# Mutating a helical minibinder against a Fusobacterium C-GCAxxG-C-C family protein

The binder covers a mostly helical surface of a C-GCAxxG-C-C family protein from Fusobacterium sp., where hydrophobic side chains lie among charged residues and loops. All structures and binding outcomes here are computed, not measured.

Target sequence: MNVKQEVQEVSVKKVIKDAEDLFGGFYCSEAVVSSIRSNFELDIPEEVIKMASGFPVGIGGAKCLCGAVSGGVLALGIFFGRSTPNDPKVKKLMELTKELHDWFKVANGKNSLCCRVLTREFDMIKAEHKEQCTLFTGLVAGKVAEIIIRELNLKNLDN

Starting binder, 91 residues: NDRDRRERTERIREFALRLADHMYELLERFLEEEARGDDPKERKRARELLRDARDLHYEVRDDLRDSKSEREISRVVRSMYRNFIDLLRRI

In silico complex, binder last:
């Protein structure tokens, strides 16, 4: 199934802010998917957000893989994934998800995707996990938007 | 191209500034509470650590503003974590 996408211009700053604002009522993975869905005006059912609901807090609270990153992987899958066995277009998706993966590790300064590693120092001063998650949620949503804008030759309104 | 690289660098600098502010503001609030405690020696130590944290926060912000590339920004963020951990070990 091909996703209908007619928007030609998107604001990365708006994607970031919307994802941060959605965090709280949504978990990070859901907020990333929802911000991308709304800002790119995707004609897809809201039920796609349900697919993200199991990833939060490092996959169901296990504090492993960052839910923002898993939400970003899902969002890229909406645009570049396959639904037909053996379809080679999945190779592009794998490249894009690796780009997101590698970039996030560099951007966060910890070279890690793991919630426990990312939050360890803040636990020592009793900082709430959700404050860091808000930042990571926006960061990942913004990077995903940049990738989509690039791959579809759209315009970033912030330029 | 150069414009795209500059835009990506600016976005990662903005994130790094927000991360630094988040980290140091939380540490400062924690140390401000420790500085109001009952033990005079612990109050003095908390005030010394608070001064050091504020100095490091200012330095990180300056380093991030002066950085010219994603690689330089990443290096500053890693150094920030090292310094932050060193402060925590003194608490």
């Amino acid at each position: 199934m091909n996703v209908k996408q007619e928007v030609q211009e998107v604001s990365v700053k708006k994607v970031i802010k919307d994802a941060e604002d959605l965090f709280g009522g949504f978990y990070c993975s859901e907020a990333v998917v929802s911000s991308i869905r709304s800002n790119f005006e995707l004609d897809i059912p809201e039920e796609v957000i349900k697919m993200a609901s199991g990833f939060p807090v490092g996959i169901g609270g296990a504090k492993c893989l960052c839910g923002a990153v898993s939400g970003g992987v899902l969002a890229l899958g909406i645009f570049f994934g396959r639904s037909t066995p053996n379809d080679p277009k999945v190779k592009k998706l794998m490249e894009l998800t690796k780009e997101l993966h590698d970039w996030f590790k560099v951007a966060n300064g910890k070279n890690s995707l793991c919630c426990r590693v990312l939050t360890r120092e803040f636990d020592m001063i009793k900082a709430e996990h959700k404050e860091q998650c808000t930042l990571f949620t926006g960061l990942v949503a913004g990077k995903v938007a940049e990738i989509i804008i690039r791959e579809l030759n759209l315009k970033n309104l912030d330029n | 191209n150069d414009r795209d690289r500059r835009e990506r660098t600016e976005r990662i600098r903005e994130f790094a500034l927000r991360l630094a502010d988040h980290m140091y503001e939380l540490l400062e609030r924690f140390l401000e509470e420790e500085a109001r405690g009952d033990d005079p020696k612990e109050r003095k130590r908390a005030r010394e650590l608070l001064r050091d944290a504020r100095d490091l926060h200012y330095e990180v912000r300056d380093d991030l503003r002066d950085s010219k590339s994603e690689r330089e920004i990443s290096r500053v963020v890693r150094s920030m974590y090292r310094n932050f951990i060193d402060l925590l070990r003194r608490i």

The binder meets the target with helices 1 and 3. Every mutation is made in the binder, starting from the running best.

## Round 1: Arg11→Ser, Phe15→Trp, Leu88→Phe

This variant's predicted affinity decreases, and it has no reliable placement. In the starting design, Arg11 pairs with target Glu146, Phe15 rests against target Leu135, Phe136 and Leu139, and Leu88 meets target Glu121 and Met124. Serine cannot make the salt bridge, and the larger rings may fit poorly.

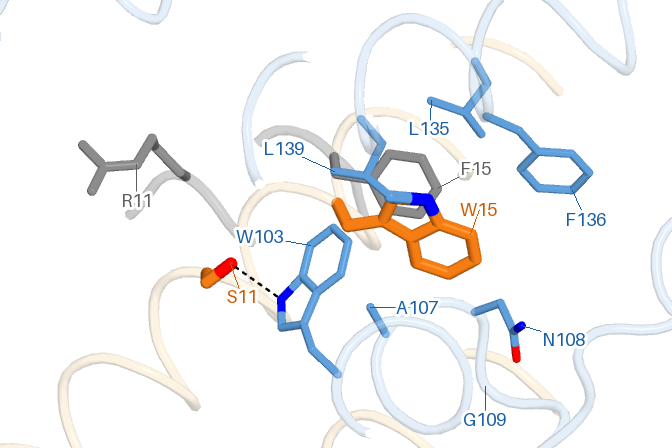
Phe15→Trp and Arg11→Ser with target Leu135, Phe136 and Leu139; old side chains are gray, new ones orange and target residues blue. Only one of the repeated predictions is pictured each time, with dashes for its possible hydrogen bonds; a bond that most other predictions lack is treated as absent in the text.

## Round 2: Leu19→Tyr, Arg78→Asn

After these mutations, the binder shows a large predicted gain in affinity. Leu19 only grazes the target, whereas tyrosine lies against target Leu135 and Phe136 and hydrogen-bonds to Gln132. Asn78 replaces arginine's simple contact with a hydrogen bond to the backbone of target Gly109. Either could contribute, and both carry forward.

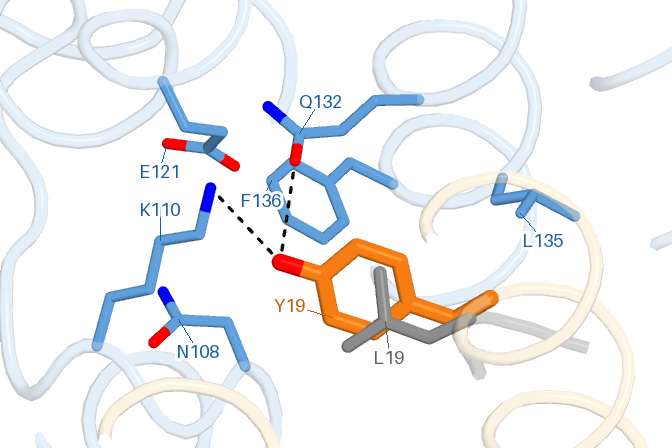
Leu19→Tyr with target Gln132, Leu135 and Phe136.

## Round 3: Arg18→Gln, Phe30→Gln

With two glutamines introduced, the binder's modelled grip loosens sharply, leaving its position uncertain. Neutral glutamine cannot reproduce Arg18's salt bridge to target Glu20, and it is probably a poor substitute for Phe30's ring against target Ile125.

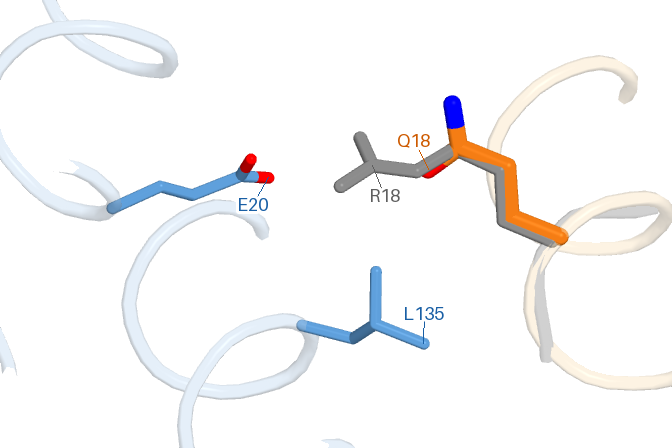
Arg18→Gln, overlaid on the earlier pose, with target Glu20 and Leu135.

## Round 4: Asp4→Glu, Tyr19→Lys

With these mutations present, predicted binding appears greatly diminished, and no dependable pose emerges. Asp4 hydrogen-bonds to target Asn159, and glutamate keeps its charge. Lysine seems the likelier problem, bringing a charge where Tyr19 covers hydrophobic target Leu135 and Phe136.

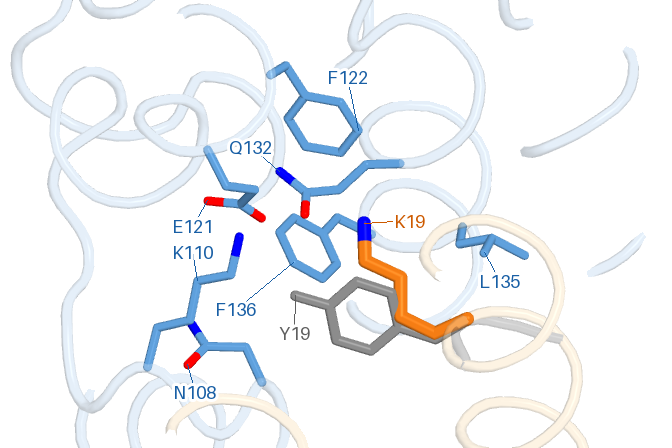
Tyr19→Lys, overlaid on the earlier pose, with target Gln132, Leu135 and Phe136.

## Round 5: Glu70→Trp, Tyr81→Glu

Relative to the running best, this pair makes a far poorer predicted binder, with no clear placement. Glu70 only brushes target Trp103, while Tyr81 leans on target Lys110. Tryptophan's bulk may not fit, or glutamate at 81 may be repelled by nearby target Glu121.

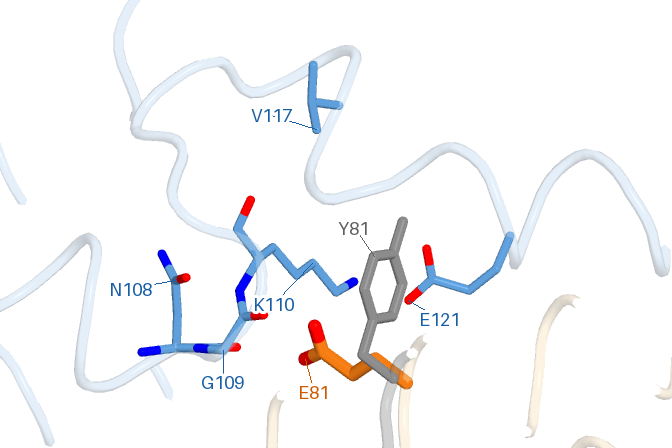
Tyr81→Glu, overlaid on the earlier pose, with target Lys110 and Glu121.

## Round 6: Tyr19→Leu, Phe30→Tyr, Asn78→Arg

This variant's computed affinity falls steeply, and its pose is unresolved. The reversions remove the groups that hydrogen-bond to target Gln132 and Gly109. That may be enough, so the hydroxyl added at 30, near target Ile125, cannot be judged.

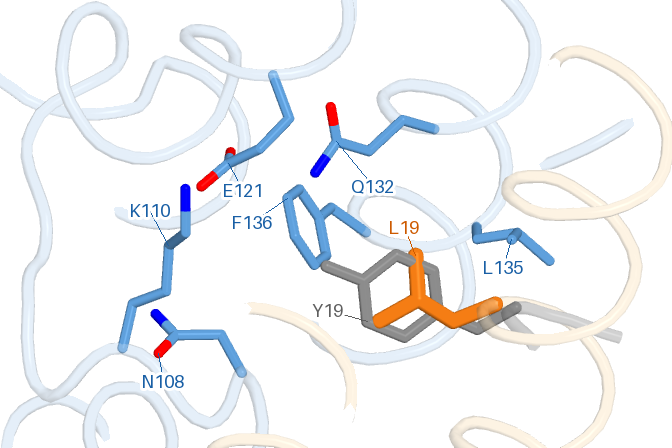
Tyr19→Leu with target Gln132, Leu135 and Phe136.

## Round 7: Glu25→Arg, Tyr81→His

After these mutations, the binder is expected to gain affinity over the running best. The smaller His81 keeps tyrosine's contact with target Lys110, adds Gly109 and hydrogen-bonds to the backbone of Asn108. Neither residue at 25 touches the target consistently, so histidine is the more visible explanation. Both carry forward.

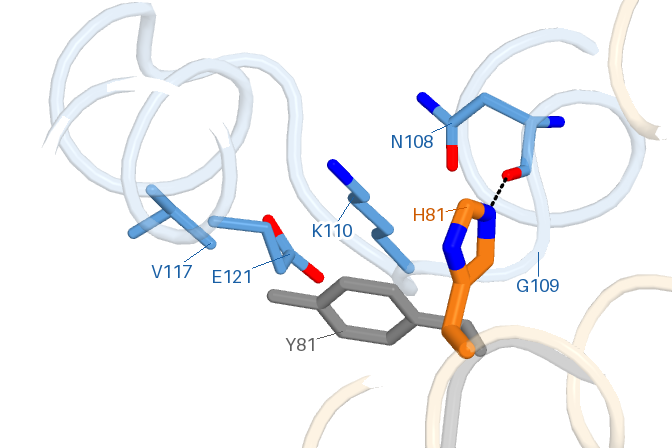
Tyr81→His with target Asn108, Gly109 and Lys110.

## Round 8: Leu27→Met, Phe30→Asp

These changes loosen the predicted grip drastically. Phe30 sits against target Ile125 and Leu27 skims it, but neither replacement keeps a lasting contact. A short, charged aspartate is probably ill suited to covering isoleucine.

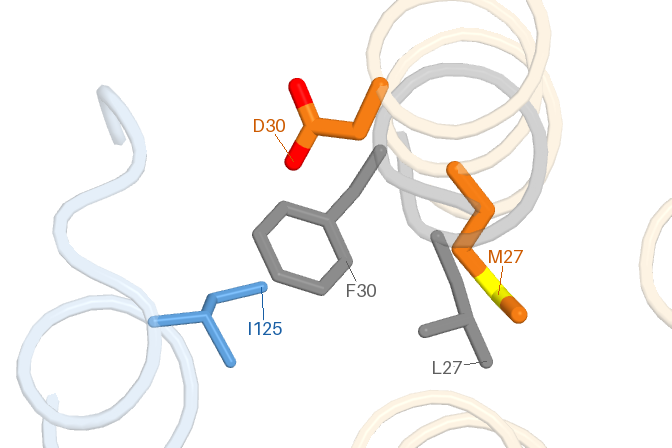
Phe30→Asp and Leu27→Met with target Ile125.

## Round 9: Asp4→Glu, Ile12→Tyr, Leu26→Val

With this trio, modelled binding appears diminished. Tyr12 gains a hydrogen bond to the backbone of target Ala107, which isoleucine scarcely touches. However, Glu4 loses the hydrogen bond to target Asn159, and the shorter Val26 keeps target Phe122 but loses Ala127. Binder Arg8's salt bridge to target Glu146 also goes, so the losses may outweigh the new bond.

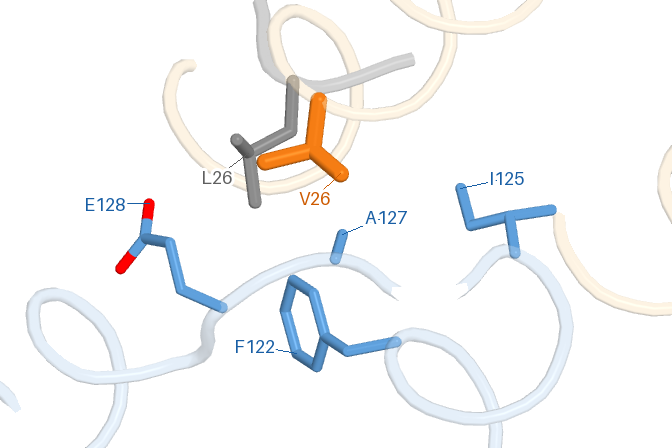
Leu26→Val with target Phe122 and Ala127.

## Round 10: Asp4→Glu, His81→Phe

This pair makes a predicted binder about equivalent to the running best, and is not kept. Hydrogen bonds to target Asn159 and Asn108 disappear, but Phe81 lies against target Lys110 and Glu121, and binder Leu88 reaches target Ile125. Packing may compensate for the lost bonds.

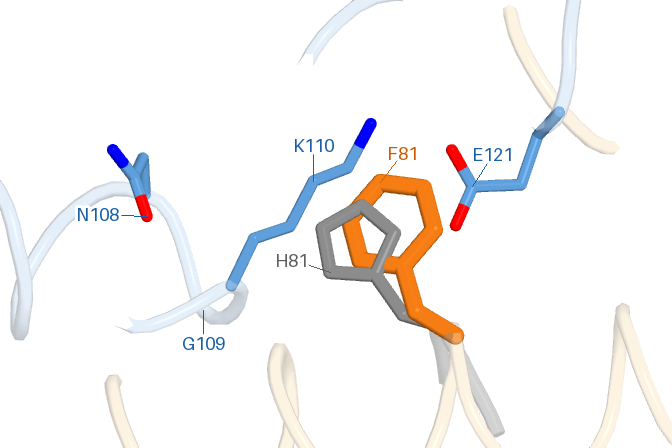
His81→Phe with target Asn108, Lys110 and Glu121.

## Round 11: Arg8→Ala, Phe15→Ile, Phe30→Tyr

This variant's predicted affinity drops sharply, and it cannot be placed reliably. Alanine cannot pair with target Glu146 as Arg8 does, isoleucine offers no ring to target Leu135, Phe136 and Leu139, and Tyr30 adds polarity near target Ile125. Any could be responsible.

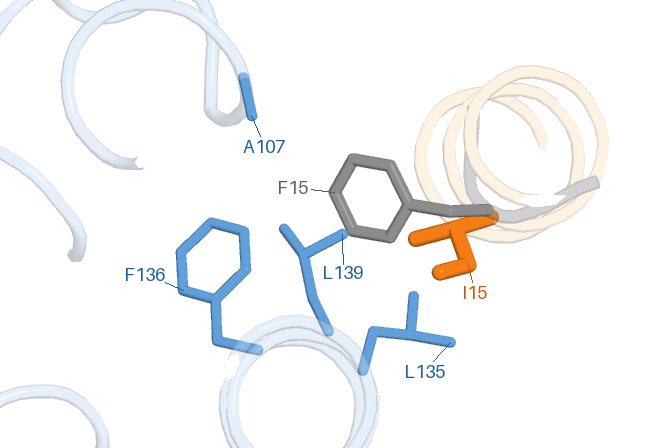
Phe15→Ile with target Leu135, Phe136 and Leu139.

## Round 12: Glu7→His, Phe84→Met

After these mutations, the binder shows a predicted loss in affinity. His7 removes a negative charge beside target Asp158 and hydrogen-bonds to target Asn159, both seemingly helpful. Met84, though, gives up phenylalanine's contact with target Glu121, which may cost more.

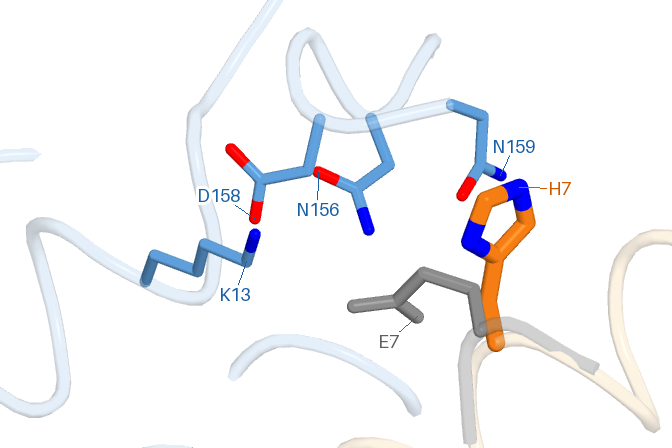
Glu7→His with target Asp158 and Asn159.

## Round 13: His22→Tyr, Ser74→Leu, His81→Glu

These changes greatly loosen the computed grip and leave no trustworthy pose. His22 touches target Phe122 and Glu131, and Ser74 touches target Val106, so larger residues might crowd either site. Glutamate again replaces a ring at 81 with a negative charge near target Glu121.

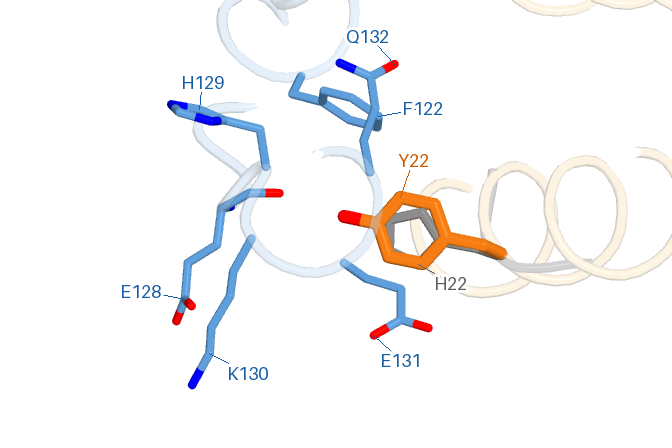
His22→Tyr, overlaid on the earlier pose, with target Phe122 and Glu131.

## Round 14: Phe15→Tyr, His22→Tyr

With both tyrosines present, predicted binding appears essentially unaffected, and the running best stays. Both preserve the old contacts and add hydrogen bonds to the target backbone, Tyr15 at Ala107 and Tyr22 at Glu128. The cost of shedding water may cancel those gains. Tyr22 is tolerated here, which points toward round 13's other mutations.

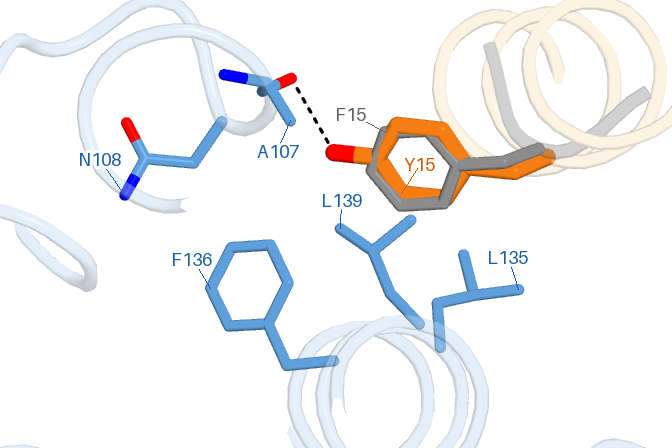
Phe15→Tyr with target Ala107, Leu135, Phe136 and Leu139.

## Round 15: Arg18→Asp, Tyr19→Met

Relative to the running best, this pair makes a much poorer predicted binder, with uncertain placement. Aspartate would repel target Glu20, which arginine attracts. Methionine is hydrophobic but lacks tyrosine's ring and the hydroxyl that can bond to target Gln132.

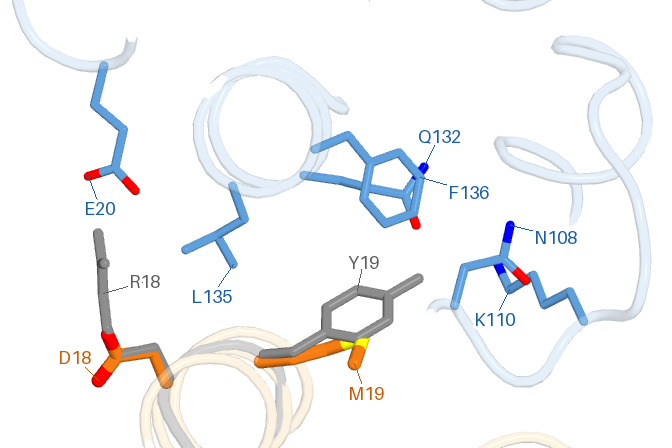
Tyr19→Met and Arg18→Asp, overlaid on the earlier pose, with target Glu20, Gln132 and Phe136.

## Round 16: Tyr19→Leu, Asn78→Arg

This variant's expected affinity decreases greatly, again without a credible pose. Phe30 is intact this time, so undoing round 2 is sufficient. The pair's hydrogen bonds to target Gln132 and Gly109, and tyrosine's packing, probably matter, though their shares remain unknown.

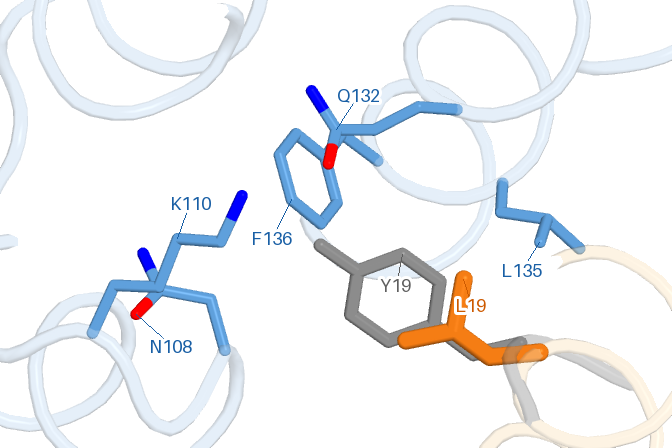
Tyr19→Leu, overlaid on the earlier pose, with target Gln132, Leu135 and Phe136.

## Round 17: Arg3→Gln, Glu7→Leu, His22→Leu

After these mutations, the binder shows a predicted gain in affinity. Leu22 keeps histidine's contacts with target Phe122 and Glu131 and adds Gln132 and Leu135. Leu7 removes the like charge beside target Asp158, which now forms a salt bridge with binder Arg11. Gln3 retreats from target Asn159, and binder Arg8 loses its salt bridge to target Glu146. Better packing and charge matching plausibly prevail, and all three are kept.

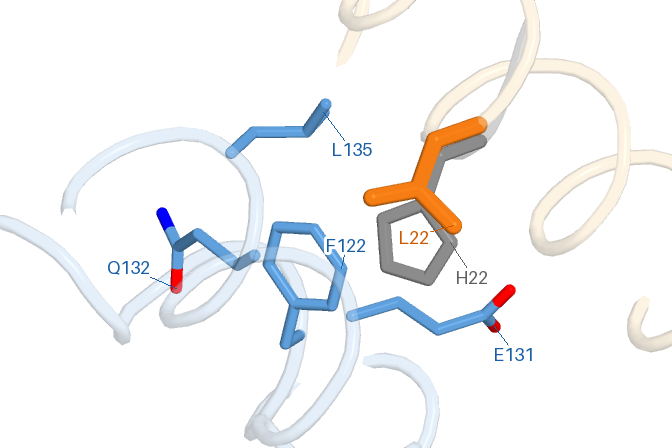
His22→Leu with target Phe122, Glu131, Gln132 and Leu135.

## The final design

The overall best combines rounds 2, 7 and 17. It is predicted to bind far better than the start, with a confidently modelled interface.

Final binder: NDQDRRLRTERIREFALRYADLMYRLLERFLEEEARGDDPKERKRARELLRDARDLHYEVRDDLRDSKSEREISRVVNSMHRNFIDLLRRI

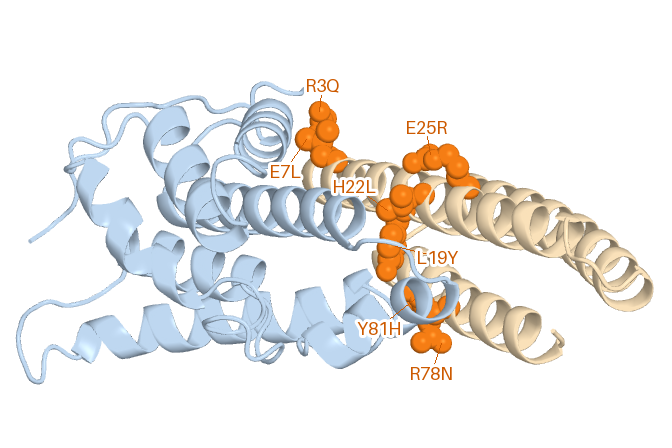
The final complex, with the target pale blue, the binder pale orange and side chains that differ from the start as orange spheres.

## What this target wants

The predictions favor hydrophobic cover over target Phe122, Leu135, Phe136 and Leu139: phenylalanine or tyrosine at binder position 15, tyrosine at 19, where it also bonds to target Gln132, and leucine at 22 and 26. Phenylalanines at 30 and 84 suit target Ile125.

Along the target's Asn108–Lys110 stretch, they favor backbone hydrogen bonds from binder Asn78 and His81, although phenylalanine at 81 appears tolerated. Binder arginines at 11, 18 and 25 complement the target's acids, pairing respectively with Glu146 and Asp158, with Glu20, and with Glu131.

The predictions argue against acidic residues at binder positions 18, 30 and 81, and against losing the rings at 15, 19, 30 and 84. Since every round changes several residues, these single-position preferences remain inferences.